Nanobody replacements against a Pseudonocardiaceae acyl-CoA thioesterase

Target, the acyl-CoA thioesterase: MSHTLTHRVPFADTDASGRIHWSSVFRWVELAEHELLRAAGVVDVGPFPRRAAEVSYLRGLAAGDEVEIRLDVVRTGRTSVTYGWQVTRDGEVCVEGGHTVVHVDGDGRPAPWPVPAAVSPGR

Starting nanobody binder, numbered sequentially like the target: DVQLVESGGGVVQPGGSLRLSCVASGYTVSRASHGWYRQAPGKEREKVAHISLYGSTDYADSAKGRFTISRDESKNTVYLQMNSLRPEDTAAYYCRAFVFELISAYWGQGTLVTVSS

Folding the sequences together gives this model.
């Protein structure tokens, strides 16, 4: 399962250096994840707390840059999914990372992932 | 445990070719992104080539048209084919992997490439 989002980096996503704030990528990735969930029929995105994340910043990004965010399911568990993602500008990977999400029930306890989740094929 | 072992470095004449290998263990290369980096004496380490999780590639300007990164899942190995080598390509070359299932980056120990007449 995968999703691709295009994004023009706004000034609001930058810091005083004129490059992106280090946390901006998480907002872009979360939007891509929510679109993936919505396409799979998950309307309520609330019961999906985060467990872990890692990011590598390979090239700087600035306001006005056109980027593509690609998010893939890279590992599945009974109650969790790990997403891998990359941010590219003009075909160059500028940021890459991943994060793990747990599905929870109404009591906040881990519950089975609510839709089929298939690991994306490697290349 | 994840390990990356580079090989294929050596001494070569200008205009020559070398193929570097990065043999991975502890994960499947199709489930990670990979890069080749180099560091010449007195210089900062620089990215030379990158292959994404999806198989797309990108290169530093100094490497474009001469170097090719690829991977072979059957041998669990990532390659850097280096053609038309120049003296300025002389450096220690390092394999890097980002293993998405582990959400972690790993480095090899490096292999030395010397281009000299």
């Amino acid at each position: 399962m995968s999703h691709t989002l295009t994004h023009r980096v706004p000034f609001a996503d930058t810091d005083a250096s004129g490059r992106i704030h280090w946390s901006s990528v998480f907002r872009w990735v979360e939007l891509a994840e929510h679109e993936l969930l919505r396409a799979a029929g998950v309307v309520d995105v609330g019961p999906f707390p985060r467990r872990a994340a890692e990011v590598s910043y390979l090239r700087g990004l600035a306001a006005g840059d056109e980027v593509e965010i690609r998010l893939d399911v890279v590992r599945t568990g009974r109650t969790s999914v790990t997403y891998g993602w990359q941010v590219t500008r003009d075909g160059e990977v500028c940021v890459e990372g991943g994060h793990t999400v747990v599905h929870v029930d109404g009591d906040g306890r881990p519950a089975p992932w609510p839709v089929p989740a298939a690991v994306s094929p490697g290349r | 445990d994840v390990q990356l072992v580079e090989s294929g470095g050596g001494v070569v004449q200008p205009g020559g070719s070398l193929r570097l290998s990065c043999v991975a263990s502890g994960y499947t290369v199709s489930r990670a992104s990979h890069g080749w980096y180099r560091q010449a004496p007195g210089k900062e380490r620089e990215k030379v080539a990158h292959i994404s999780l999806y198989g797309s590639t990108d290169y530093a300007d100094s490497a474009k048209g001469r170097f090719t990164i690829s991977r072979d899942e059957s041998k669990n190995t990532v390659y850097l084919q280096m053609n038309s080598l120049r003296p300025e390509d002389t450096a220690a070359y390092y394999c890097r992997a980002f293993v998405f299932e582990l959400i972690s980056a790993y480095w090899g120990q490096g292999t030395l490439v010397t281009v000299s007449s």

All structures and binding effects here are computed predictions, with no measurements behind them.

Round 1. Is it true that I103→P, in the binder's CDR3, would leave binding unaffected? Result: No, predicted binding drops sharply. I103 rests against target G98, whereas the proline variant has no reliable placement on the target. Proline restricts the backbone and removes its amide hydrogen, which may distort the loop. The starting design remains the current lead.

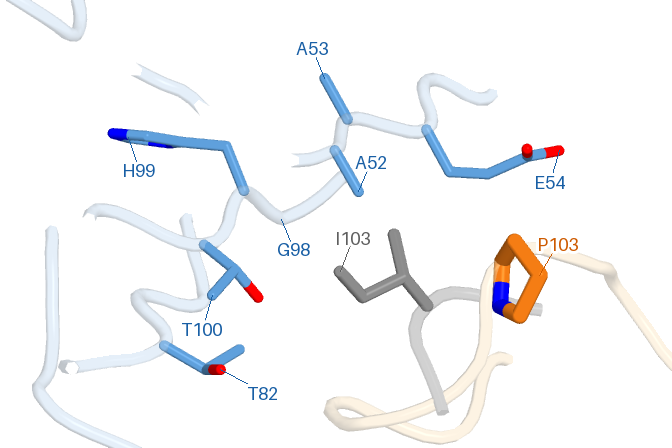
I103→P overlaid on the earlier pose near target A52, G98 and H99, with the old side chain gray, the new one orange and target residues blue. Dashes in these pictures mark polar contacts in a single prediction; a bond that most other predictions lack is treated as absent in the text.

Round 2. Rate S52→N, in CDR2, as a modification to the binder. Result: Beneficial, by the prediction. Serine only grazes target Q86 and V93, while asparagine packs against Q86. Its longer, polar side chain probably makes a better partner for the glutamine amide. This variant becomes the current lead.

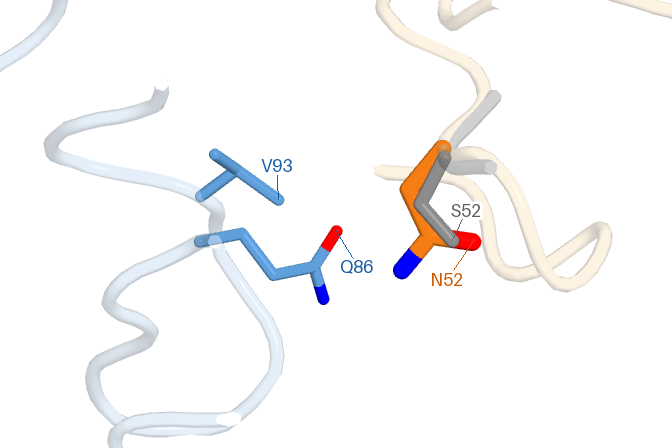
S52→N beside target Q86 and V93.

Round 3. Does D58→E, in CDR2, show enhanced affinity over the current lead? Result: No, predicted affinity is greatly diminished. D58 lies against target E92, despite their shared negative charge, and hydrogen-bonds to the backbone of target V93. With glutamate, no dependable complex emerges. The extra carbon may push the carboxylate out of bonding position.

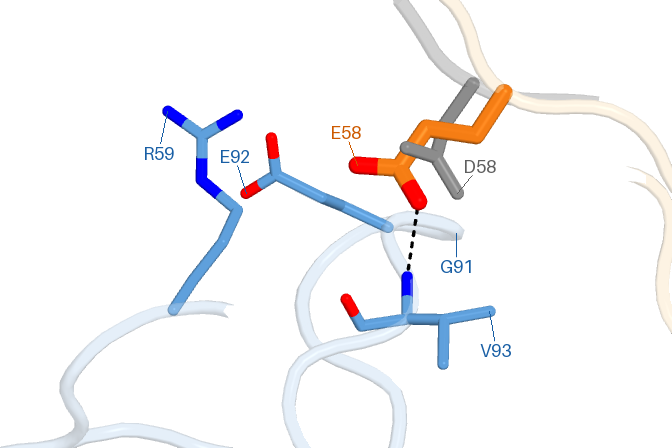
D58→E near target R59, E92 and V93.

Round 4. Assess whether I103→Y is likely to gain or lose affinity. Result: It is predicted to lose a great deal. In the current lead, I103 nestles against target A52, A53, G98 and H99, but the tyrosine variant finds no convincing fit. A large ring with a polar tip may be too much for this patch.

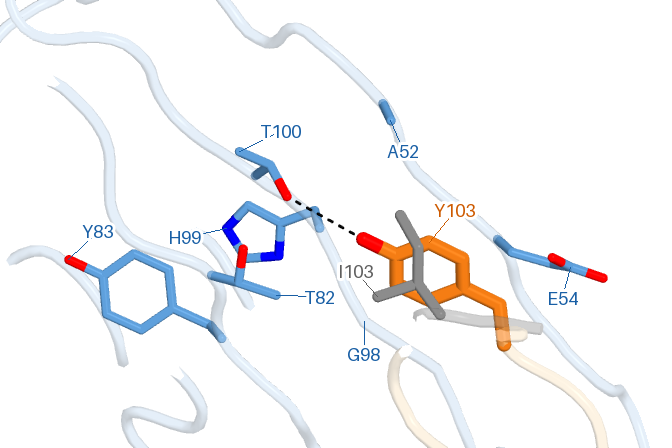
I103→Y near target A52, G98 and H99.

Round 5. True or false: with D58→S, the binder no longer binds as well as the current lead. Result: True, it is predicted to bind far less well. Serine removes the like-charge pairing with target E92, yet the binder's placement becomes uncertain. Aspartate's packing and its bond to the target V93 backbone apparently outweigh any repulsion.

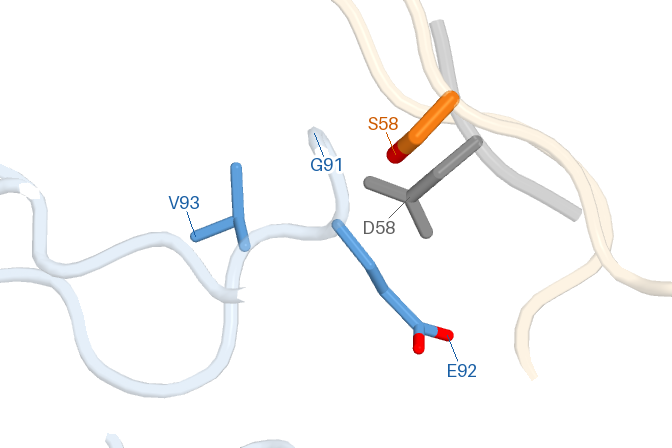
D58→S beside target G91, E92 and V93.

Round 6. Up, down or flat: how does R96→I, in CDR3, affect binding? Result: Far down, as modelled. Binder R96 forms a salt bridge with target E96 and a hydrogen bond with target S56. Isoleucine's hydrocarbon side chain can supply neither, which probably explains why no trustworthy pose remains.

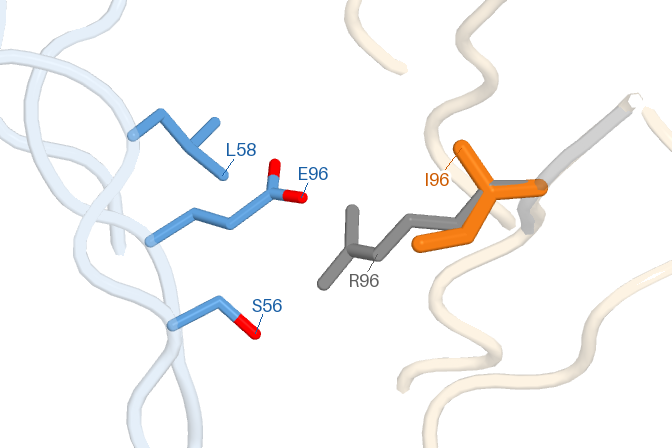
R96→I overlaid on the earlier pose near target S56, L58 and E96.

Round 7. Would F100→L, in CDR3, leave binding unaffected? Result: No, computed binding falls steeply. The F100 ring covers target V74 and G84, whereas the leucine variant cannot be placed with confidence. Both side chains are nonpolar, so hydrophobicity alone seems insufficient here.

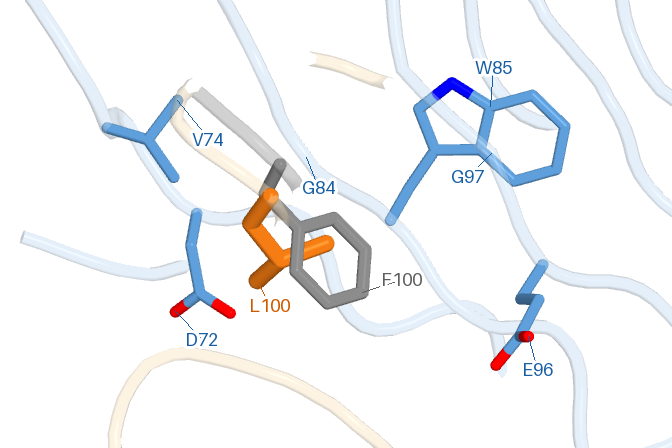
F100→L near target V74, G84 and G97.

Round 8. Rate D58→G as a modification. Result: Very harmful, according to the prediction. Glycine has no side chain to lean on target E92 or reach the target V93 backbone, and the complex is left ill defined. Taken with glutamate and serine, this suggests that the site needs aspartate's particular combination of length and bonding geometry.

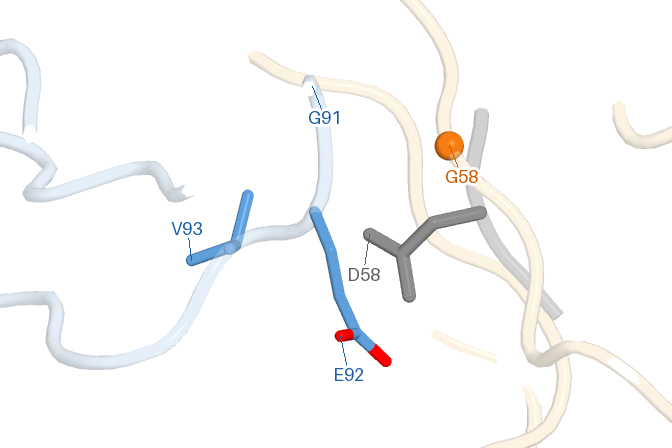
D58→G beside target G91, E92 and V93.

Round 9. Does E101→D, in CDR3, enhance affinity over the current lead? Result: No, expected affinity is much diminished. E101 hydrogen-bonds to target R75 through its own backbone, while the aspartate variant yields no credible arrangement. Aspartate has the same backbone and charge, so this contact does not explain the loss.

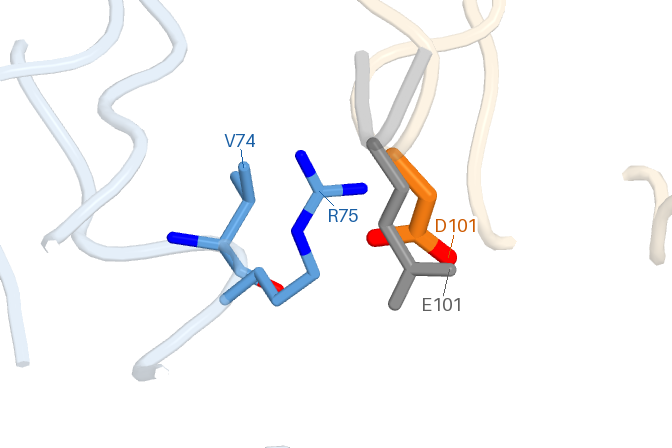
E101→D next to target V74 and R75.

Round 10. Is I103→L likely to gain or lose affinity? Result: It is predicted to gain. Leucine keeps the contacts with target A52, G98 and H99 and trades A53 for T82, while binder F100 picks up target G97. Leucine is the same size as isoleucine but branches farther from the backbone, which may seat it better than the ring of proline or tyrosine allows. It joins N52 in the current lead.

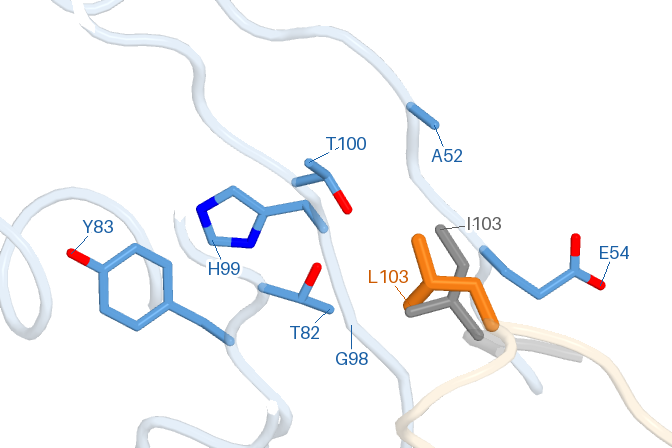
I103→L among target A52, T82, G98 and H99.

Round 11. True or false: with F98→V, in CDR3, the binder no longer matches the current lead. Result: True, modelled binding is far weaker. Binder F98 lies over target E54 and G97, but with valine no binding position is well supported. Glycine leaves the target's strand exposed, and valine is probably too short to cover it as a flat ring does.

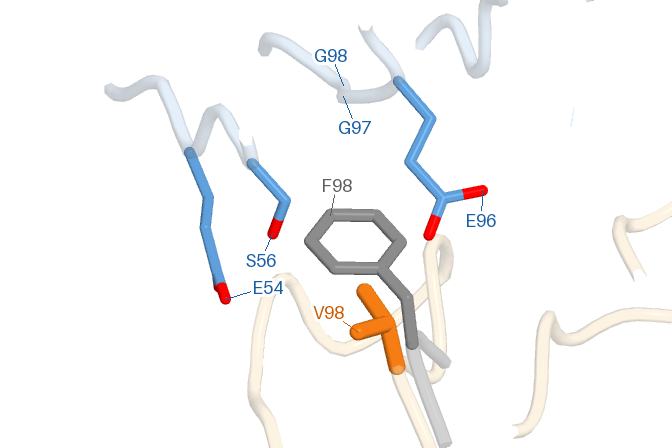
F98→V near target E54, E96 and G97.

Round 12. Up, down or flat: how does L53→F, in CDR2, affect binding? Result: Up, in the prediction. Leucine merely brushes target Q86 and G122. Phenylalanine packs against target V74, S120 and G122, and its backbone hydrogen-bonds to that of target R123. Binder R31 also gains a bond to the target S120 backbone. The larger ring plausibly helps hold the target's C-terminal tail against the binder. F53 is carried into the current lead.

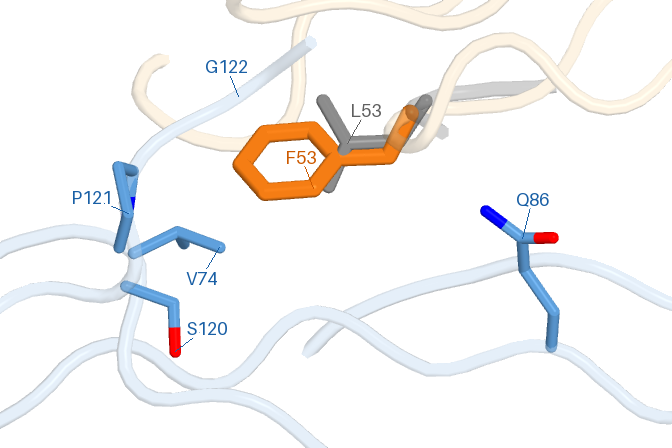
L53→F among target V74, Q86, S120 and G122.

Round 13. Is it true that F100→P would leave binding unaffected? Result: Yes, predicted binding is essentially unchanged. Phenylalanine touches target V74, G84 and G97, whereas proline keeps only V74. Stiffening the loop might offset the lost packing, an advantage leucine would lack, though the contacts do not establish this. The current lead keeps F100.

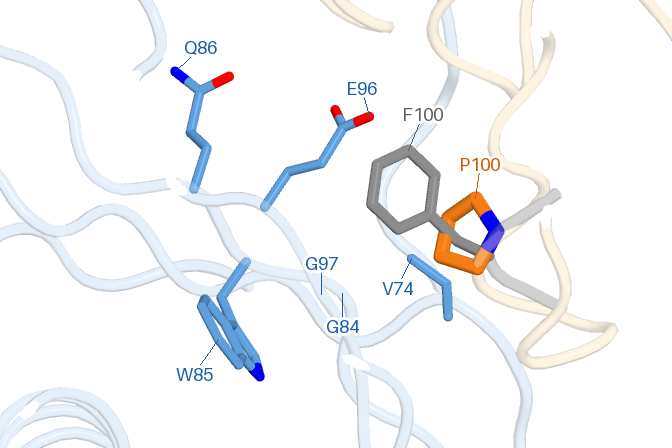
F100→P near target V74, G84 and G97.

Round 14. Rate F100→M as a modification. Result: Strongly harmful, as computed. Methionine retains target V74 and G84 but loses G97, and binder F53 slips off target S120. Proline touches less and fares better, so contacts alone cannot account for this. Perhaps the position favors a rigid ring over flexible chains such as methionine and leucine.

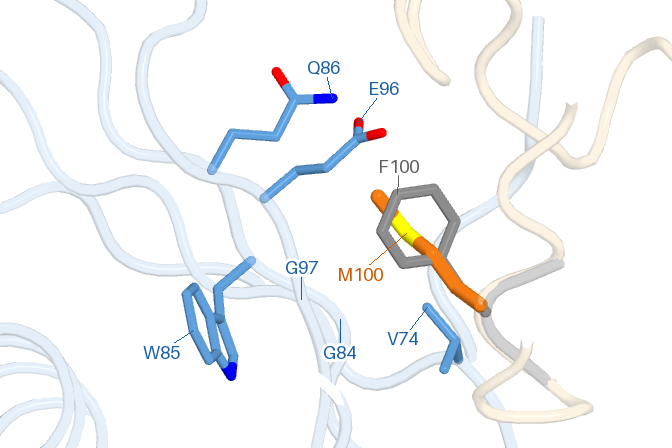
F100→M near target V74, G84 and G97.

Round 15. Does R96→G show enhanced affinity over the current lead? Result: No, predicted affinity is severely diminished. Removing the binder's arginine removes its links to target E96 and S56, and the model settles on no clear complex. Since isoleucine also fares badly, the long, charged side chain is probably what matters.

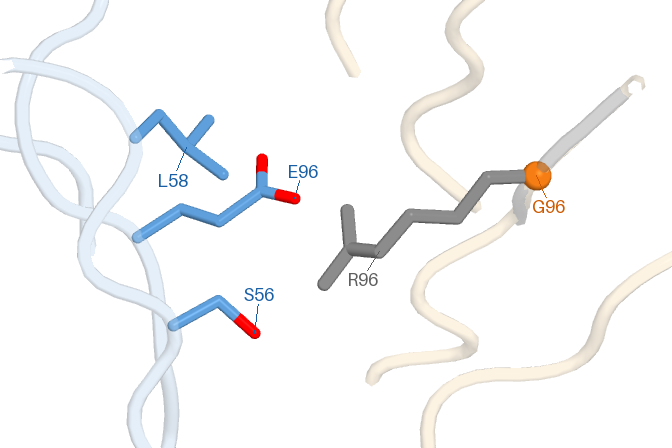
R96→G overlaid on the earlier pose near target S56, L58 and E96.

Round 16. Assess whether L103→I is likely to gain or lose affinity. Result: A large loss is predicted. Leucine contacts target A52, T82, G98 and H99, and restoring isoleucine leaves the pose in doubt. The direction agrees with round 10, but the contacts do not explain the severity, given that earlier leads bind with I103 in the models. The presence of binder F53 may change what is tolerated.

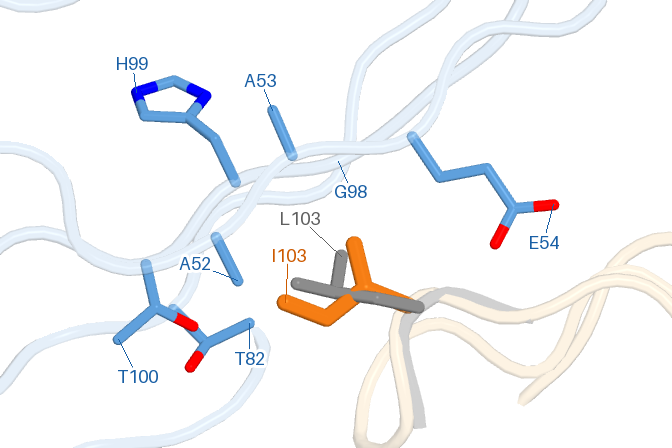
L103→I among target A52, T82, G98 and H99.

Round 17. True or false: with R31→G, in CDR1, the binder no longer binds as well as the current lead. Result: True, it is expected to bind much less well. R31 hydrogen-bonds to the backbones of target V74 and S120, while glycine makes no lasting contact. Binder F53 also loses target S120, F100 loses G97, and L103 loses T82. By bridging a strand and the tail, arginine may steady the wider interface.

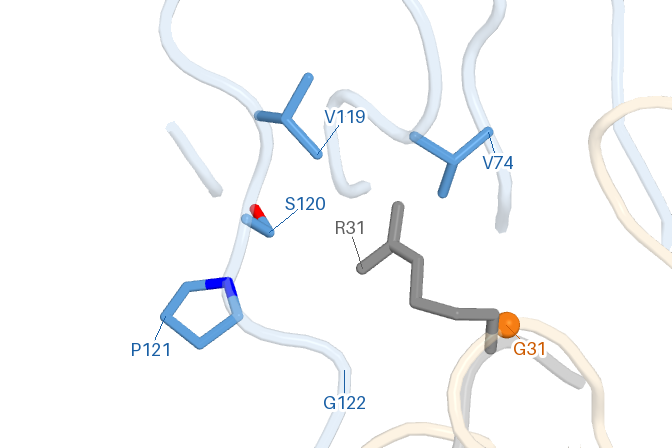
R31→G near target V74, S120 and P121.

The best design overall comes from round 12 and carries S52→N + L53→F + I103→L. It is predicted to bind far better than the start, with moderate confidence in the modelled interface.

Final binder: DVQLVESGGGVVQPGGSLRLSCVASGYTVSRASHGWYRQAPGKEREKVAHINFYGSTDYADSAKGRFTISRDESKNTVYLQMNSLRPEDTAAYYCRAFVFELLSAYWGQGTLVTVSS

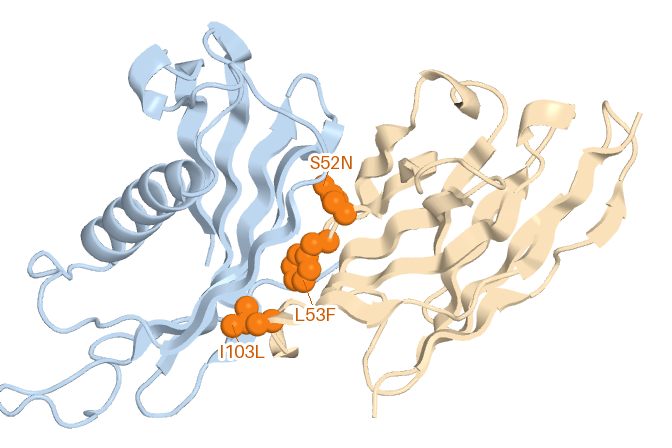
The final complex, with the target pale blue, the binder pale orange and side chains that differ from the start as orange spheres.

Against this target, the predictions favor close-fitting nonpolar side chains over its glycine-rich strands: leucine at binder 103, on target T82 and G98, and phenylalanine at binder 98 and 100, around target G97. Proline is a comparable alternative at 100. Phenylalanine at binder 53 engages the target's tail.

They also favor polar partners of the right reach: binder R96 for target E96 and S56, R31 for the target V74 and S120 backbones, D58 for the target V93 backbone, N52 for target Q86, and E101 beside target R75. Binder S33, K47, H50, Y54 and R71 add further polar contacts, but their importance is untested.

The replacements to avoid, on these predictions, are those that remove either the position 31 or 96 arginine, displace D58, shrink F98, put leucine or methionine at 100, or put proline or tyrosine at 103. Even conservative changes such as D58→E, E101→D and L103→I carry large predicted costs, so shape and length appear to matter as much as chemical class.